Tuning a nanobody against a HigB family toxin

The target is a type II toxin-antitoxin system HigB family toxin from Bacteroidota, possibly one domain of it: MKVHLIKESTIDRFTLDHARSKSSFDEWLKKLKTAIWHSPADIRGSYPAADLLGNGSDRVIFDIGGNNYHMVCKYFFGPNRVHLSICWIGTHAEYTHLCRRGLQYPIYIY

The starting binder is a nanobody of 114 residues: QVQLQESGGGLVQAGGSLRLSCAASGSVSSLILAGWYRQAPGKQREFVAISMRNFIMYAGSVKGRFTISRDNAKNTVYLQMNSLEPEDTAVYYCNVGQGDDDYWGQGTQVTVSA

This is the structural model for those sequences.
Amino acid sequence: MKVHLIKESTIDRFTLDHARSKSSFDEWLKKLKTAIWHSPADIRGSYPAADLLGNGSDRVIFDIGGNNYHMVCKYFFGPNRVHLSICWIGTHAEYTHLCRRGLQYPIYIY
Amino acid sequence: QVQLQESGGGLVQAGGSLRLSCAASGSVSSLILAGWYRQAPGKQREFVAISMRNFIMYAGSVKGRFTISRDNAKNTVYLQMNSLEPEDTAVYYCNVGQGDDDYWGQGTQVTVSA
């Protein structure tokens, strides 16, 4: 199934405040356009470093620009498409604090 | 390093309001995260409110009643607590993140009487 990215403009807003991230997000987006996923495991086929959180959360963490930025997404495998919602984007330092509080699971700010 | 001083706790009747303050001092630079947690006797510490760059998040039990805010010029974090209920009775802790480090206040008691 092809992937539908919900609220892609969120990435544009982040890259305005973090200009060095733009090329890494553009590369991530190009790869997403060609992604075909049938199950959550296929996400790691497209993005080998992606972190599937488990625990029924339906969440995945993408590393953007190596370890510089992290994007928390929620996925839903629909009948015809995989819907991918951006829940949070931040720097590595922000992500470290987010995770110490377990907030990678409930956070959804977009 | 960073020292946190909480204030504004006390005894209040149900339906009342309190404003907690948390002043950060010492080697304060860029507070990545500011937050409030609370712990009632015999319970685990629970998340109340958190503020990062451009996002604020509240525990479901306080959403609509509590407001976190920051004054970056004073390095102070606030928690405005409205429509207080006896279930809000707890020790409230300020928390900030800077770099890779977390800092915690000693806590301030909030007691809401029926």

The site centres on the target's helical residues A93, E94, H97, L98, R100 and R101, with W88 and I89 in strands, and H18, L103 and P106 to Y110 in loops. Numbering is sequential along each chain and follows no antibody scheme. All structures and binding effects here come from computation, not experiment. Each round mutates the reference, the best design so far.

Problem 1. Is it true that L to R at position 33, with M to Q at position 57, would leave predicted binding unaffected?

Solution. No, it would drop sharply. L33 in CDR1 lies against target H97 and R101, and M57 in CDR2 against target L103, P106 and I107. The variant cannot be placed reliably. Arginine near an arginine, or an amide on a nonpolar patch, could each be responsible.

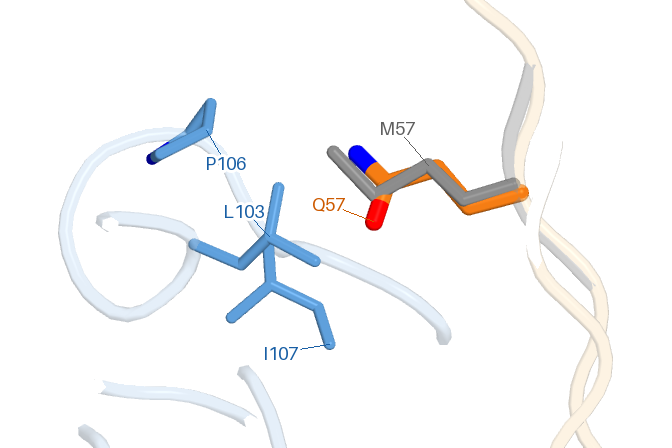
M to Q at position 57, laid onto the earlier pose near target L103, P106 and I107, with the old side chain gray, the new orange and target residues blue. Throughout, dashed lines are the polar contacts of just the one model drawn; the text goes by what most predictions agree on, which may be fewer bonds.

Problem 2. Would L to I at position 33 hurt the binder's modelled grip?

Solution. No, it would improve it. Both side chains rest on target H97 and R101, so the contacts do not explain the gain, though isoleucine's branching may fit better. This variant becomes the reference.

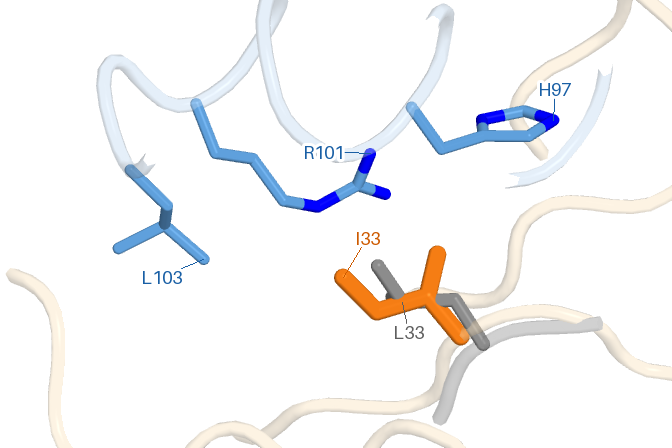
L to I at position 33, with target H97, R101 and L103.

Problem 3. Should F to Y at position 55, with D to E at position 102, be predicted to bind worse than the reference?

Solution. Yes, worse. In CDR2, either ring at 55 meets target I107 and I109. In CDR3, D102 hydrogen-bonds to target H97 and forms salt bridges with R100 and R101, while E102 keeps only the R101 bridge. That loss is a plausible cost, but the added hydroxyl may also matter.

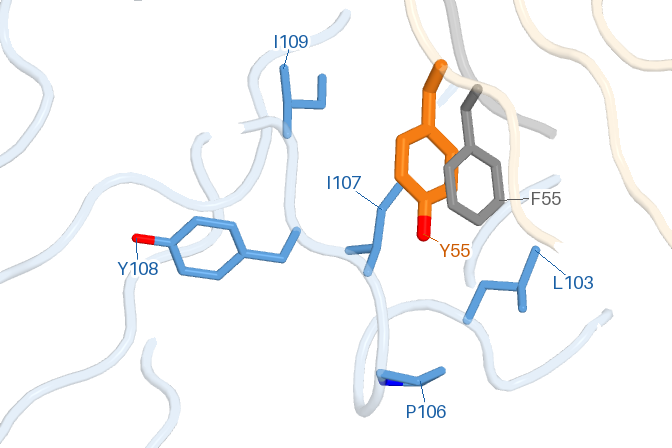
F to Y at position 55, with target L103, P106, I107, Y108 and I109.

Problem 4. After I to Q at position 32 and G to A at position 97, is the binder expected to attach better?

Solution. No, less well. I32 in CDR1 covers target A93, E94 and H97, whereas glutamine finds no lasting partner. A97 in CDR3 presses on target H97, which glycine only grazes. Binder I33 shifts from target R101 to E94, and framework Y37 and F47 reach target R101 and L103. Neither mutation can be blamed separately.

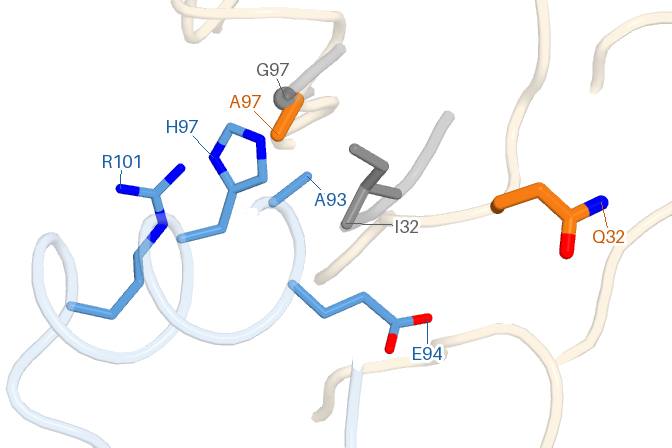
I to Q at position 32 and G to A at position 97, with target A93, E94, H97 and R101.

Problem 5. Should D to S at position 102 count as a predicted downgrade?

Solution. Yes, a downgrade. Short, neutral serine hardly reaches target H97, R100 and R101, giving up the aspartate's hydrogen bond and salt bridges. This basic patch appears to want a negative charge.

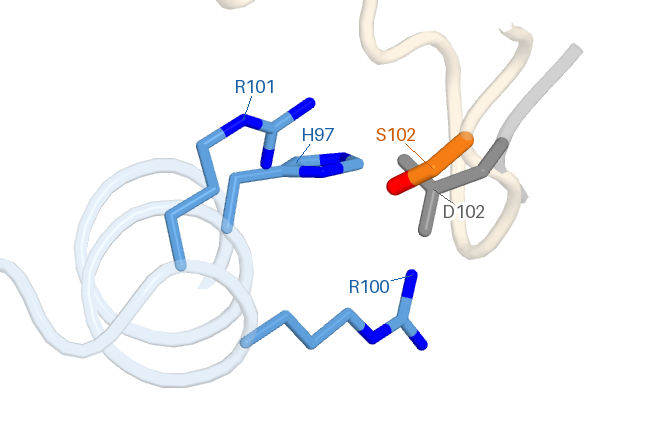
D to S at position 102, with target H97, R100 and R101.

Problem 6. Would I to L at position 33, with N to D at position 54, leave computed binding unaffected?

Solution. No, it would drop. Position 33 still meets target H97 and R101, and position 54 in CDR2 only brushes target I109 either way. Undoing the gain of round 2 may be explanation enough, so the aspartate's own effect is unclear.

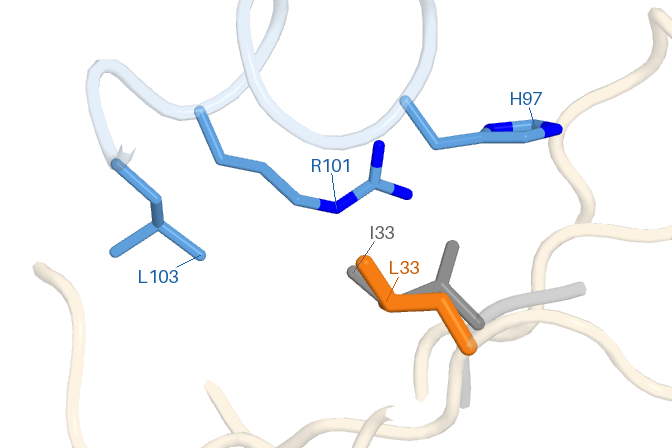
I to L at position 33, with target H97, R101 and L103.

Problem 7. Would D to V at position 101 hurt the predicted grip?

Solution. Yes, it would weaken it. Either residue at this CDR3 position only skims target H97 and R100. Binder F55 gains target L98, but binder R53 loses its hydrogen bond to the backbone of target I89. An acid near the target's arginines may help even without close contact.

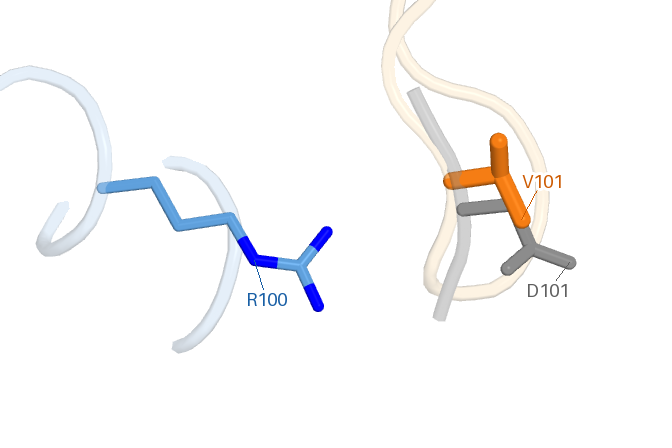
D to V at position 101, with target R100.

Problem 8. Should the variant with M to I at position 52 bind worse in the model?

Solution. Yes, worse than the reference. M52 in CDR2 spans target W88, E94 and L98, while isoleucine retains only L98. Methionine's longer, flexible chain probably reaches surfaces that a branched one cannot.

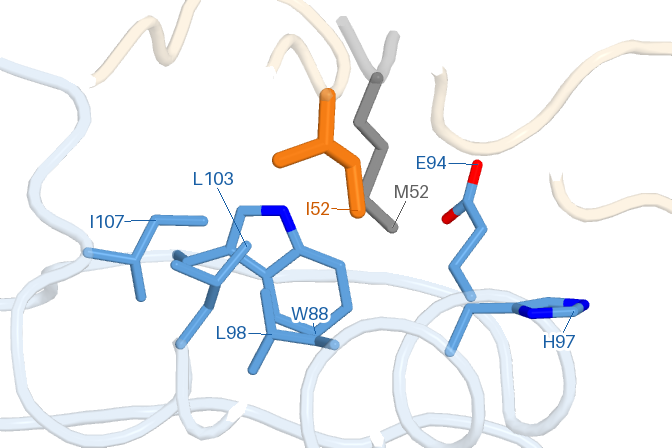
M to I at position 52, with target W88, E94, H97, L98, L103 and I107.

Problem 9. After F to G at position 55, is the binder predicted to attach better?

Solution. Yes, better, and this becomes the reference. The ring's contact with target I107 and I109 shrinks to a light touch on I109. However, binder M57 gains target I107, binder F47 gains target L103, and binder N54 takes over from R53 in hydrogen-bonding to the backbone of target I89. Glycine may let CDR2 settle differently.

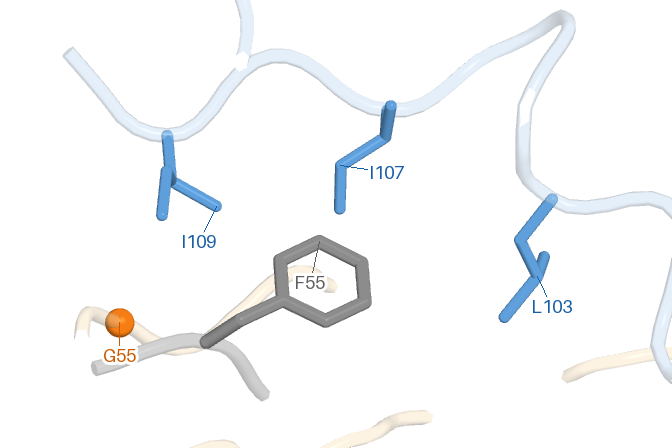
F to G at position 55, with target L103, I107 and I109.

Problem 10. Is D to E at position 102, made alone, a computed downgrade?

Solution. Yes. Glutamate lies along target R101 and keeps that salt bridge, but loses the R100 bridge and the H97 hydrogen bond. Binder M52 trades target E94 for L98, while binder I32 and R53 gain target A93 and H18. With the charge unchanged, the extra length seems to fit this reference poorly.

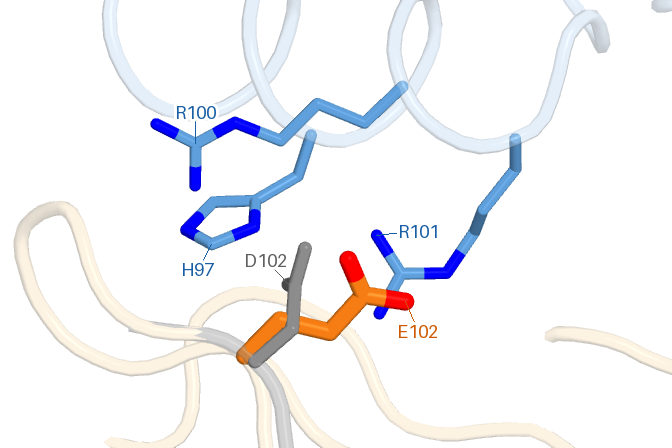
D to E at position 102, with target H97, R100 and R101.

Problem 11. Would I to F at position 33, with G to S at position 99, leave predicted binding unchanged?

Solution. No, it would fall. F33 adds target E94 and L98 to H97 and R101, and position 99 in CDR3 keeps its backbone hydrogen bond to target H97. Binder M52 leaves target W88 and E94 for I107. The ring may crowd M52, though serine could also contribute.

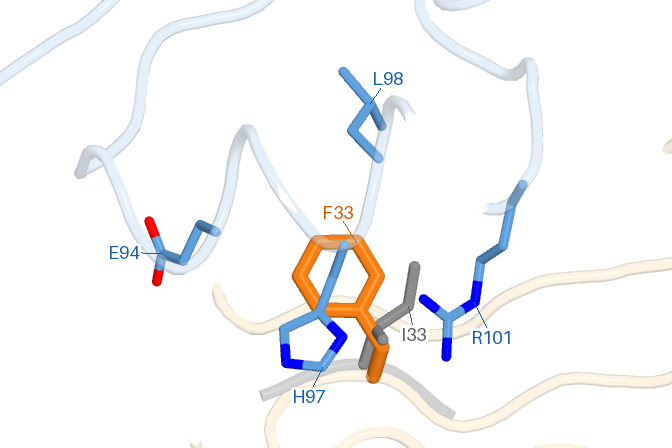
I to F at position 33, with target E94, H97, L98 and R101.

Problem 12. Would D to N at position 100 hurt the modelled grip?

Solution. No, binding should hold steady, and the reference stays. This CDR3 residue makes a backbone hydrogen bond to target R100 in both designs, which probably explains why its charge is dispensable.

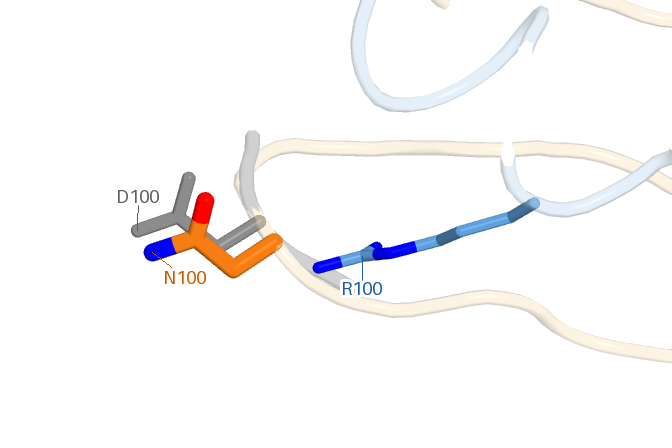
D to N at position 100, with target R100.

Problem 13. Is the variant with I to M at position 32 expected to bind worse?

Solution. Yes, worse than the reference. Methionine adds target A93 to isoleucine's contacts with E94 and H97, but binder M52 loses target E94. Touching more of the helix here brings no evident benefit.

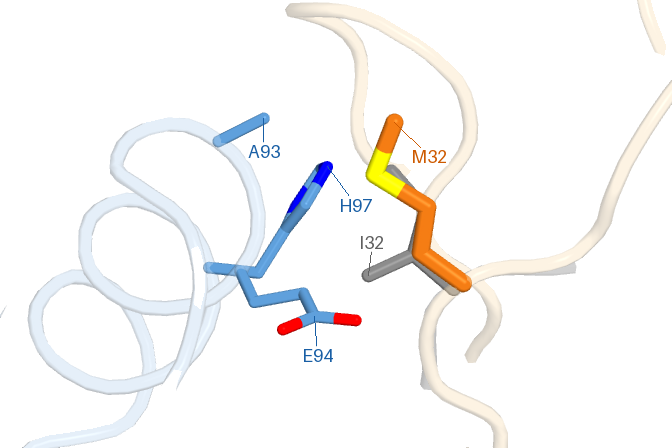
I to M at position 32, with target A93, E94 and H97.

Problem 14. After I to P at position 32 and D to E at position 102, does the binder attach better in the model?

Solution. Yes, better, and both mutations enter the reference. Proline gives up target E94 and H97 and has no stable contact. E102 keeps only the salt bridge to target R101 but lies against H97 and R100. Binder I33 moves from target R101 to E94, M52 from E94 to I107, and the hydrogen bond of N95 in CDR3 from R101 to H97.

Glutamate alone is unfavorable in round 10, so proline makes the difference, perhaps by reshaping CDR1. Whether proline would help without glutamate is untested.

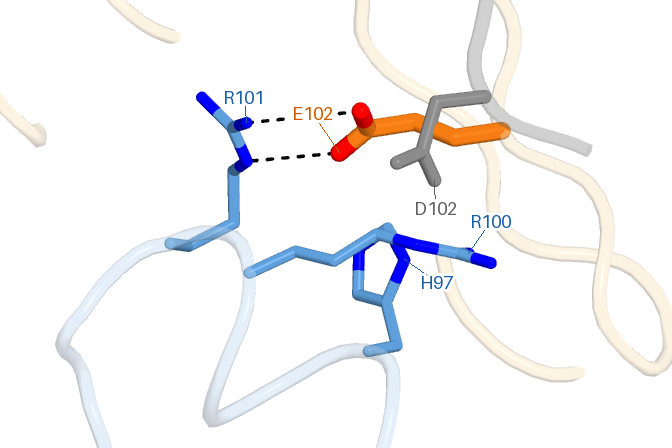
D to E at position 102, with target H97, R100 and R101.

Problem 15. Should G to V at position 55 be considered a predicted downgrade?

Solution. Yes, a large one. Glycine just grazes target I109, yet with valine no trustworthy binding arrangement emerges. Since phenylalanine is tolerated earlier, size alone is an unlikely cause. Valine's branching may oppose the backbone shape this loop needs.

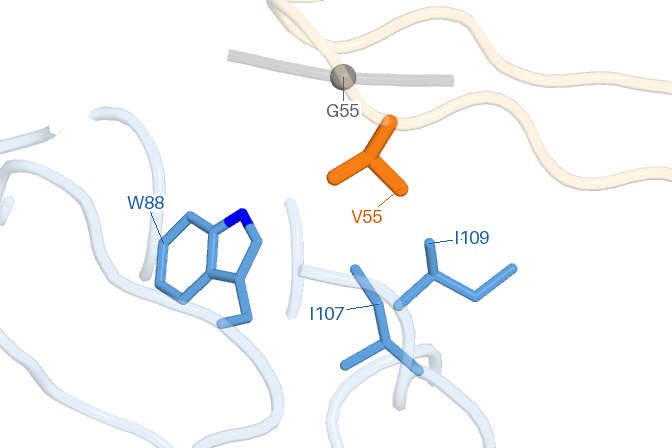
G to V at position 55, with target W88, I107 and I109.

Problem 16. Is it true that E to N at position 102 would leave computed binding unaffected?

Solution. No, it would drop steeply. A hydrogen bond replaces the salt bridge to target R101, and the packing against H97 and R100 disappears. Framework W104 also loses target R101. Binder N95 switches back to target R101 and G99 bonds to target H97, without compensating. As with serine, the missing charge is the likely cause.

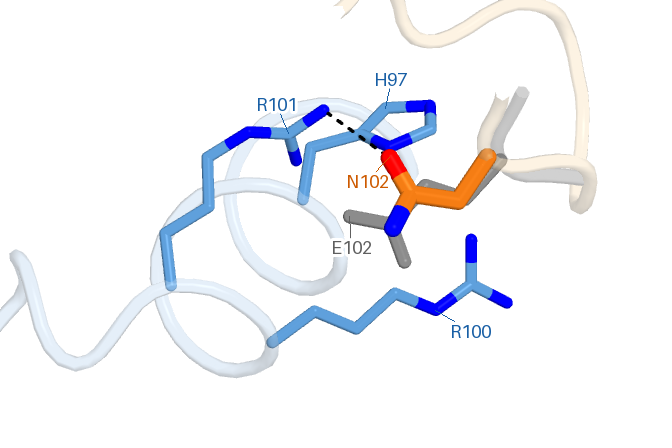
E to N at position 102, with target H97, R100 and R101.

Problem 17. Would I to W at position 50 hurt the predicted grip?

Solution. Yes, severely. I50 in CDR2 sits against target L103, and the tryptophan variant has no dependable placement. The large ring probably lacks room.

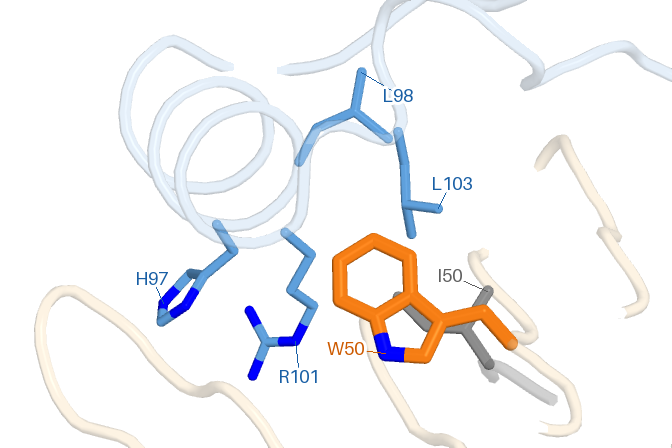
I to W at position 50, with target H97, L98, R101 and L103.

Problem 18. Should I to N at position 50 be expected to bind worse?

Solution. Yes, far worse, and again the complex cannot be modelled with confidence. Asparagine is near isoleucine in size but is a polar partner for target L103. Both results suggest that this position needs a moderate size and a nonpolar surface.

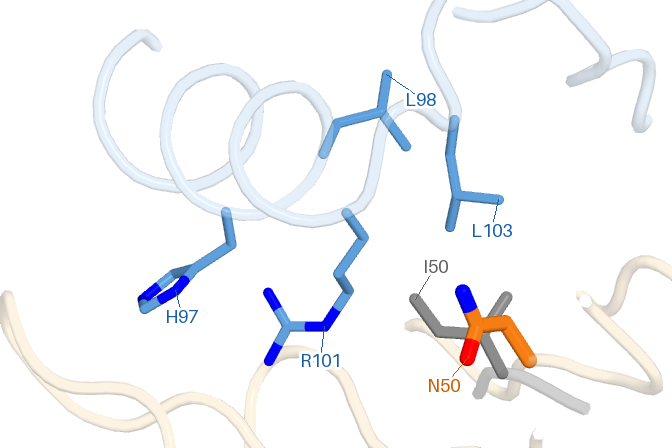
I to N at position 50, with target H97, L98, R101 and L103.

Problem 19. After N to G at position 54, is the binder predicted to attach better?

Solution. No, much less well. N54 hydrogen-bonds to the backbone of target I89 and to Y110, and rests on I109. Glycine keeps only a faint touch on I109. Binder E102 also loses target R100, although M52 gains target L98. The amide appears to anchor CDR2.

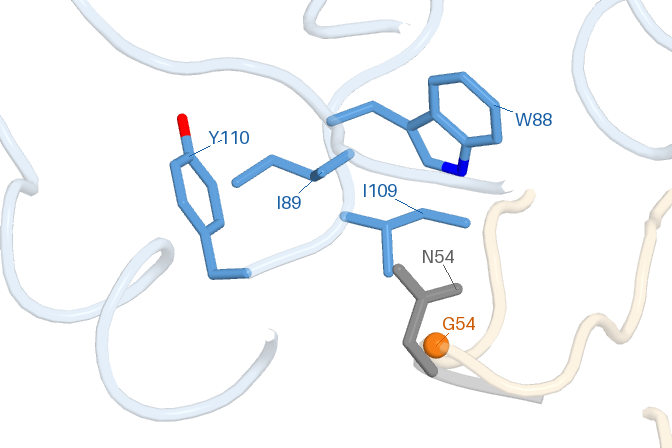
N to G at position 54, with target W88, I89, I109 and Y110.

The best design overall comes from round 14: QVQLQESGGGLVQAGGSLRLSCAASGSVSSLPIAGWYRQAPGKQREFVAISMRNGIMYAGSVKGRFTISRDNAKNTVYLQMNSLEPEDTAVYYCNVGQGDDEYWGQGTQVTVSA

It carries I to P at position 32, L to I at position 33, F to G at position 55 and D to E at position 102. It is predicted to bind far better than the start, with a confidently modelled interface.

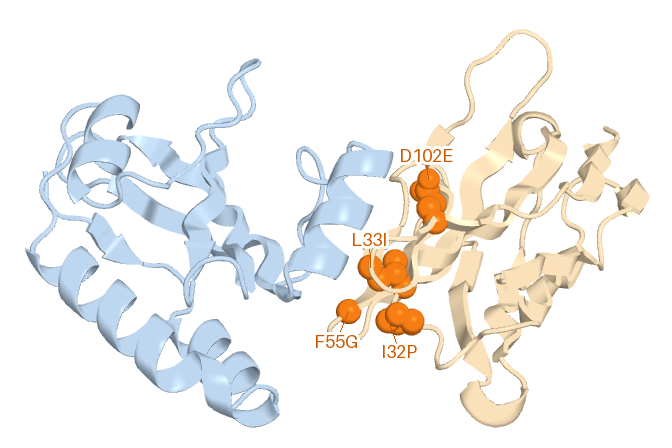
The final complex, with the target pale blue, the binder pale orange and side chains that differ from the start as orange spheres.

The predictions favor an acid at binder position 102, facing target H97, R100 and R101: aspartate when position 32 is isoleucine, or better still glutamate paired with proline at 32. They favor keeping D101, while position 100 works through its backbone and accepts asparagine. Binder N95, Y37 and W104 complete the contacts with target H97 and R101.

On the nonpolar surfaces, they favor isoleucine at 33 against the target helix, isoleucine at 50 beside F47 on target L103, and methionine at 52 reaching target W88 and I107. M57 covers target P106 and I107, though it is never mutated alone. Asparagine at 54 supplies hydrogen bonds to target I89 and Y110, with glycine preferred next to it at 55.

The predictions disfavor a neutral residue at 102, a bulky or polar one at 50, isoleucine at 52, glycine at 54 and valine at 55. Extra contact alone is a poor guide here, since each accepted change either keeps a side chain's size or includes trimming one.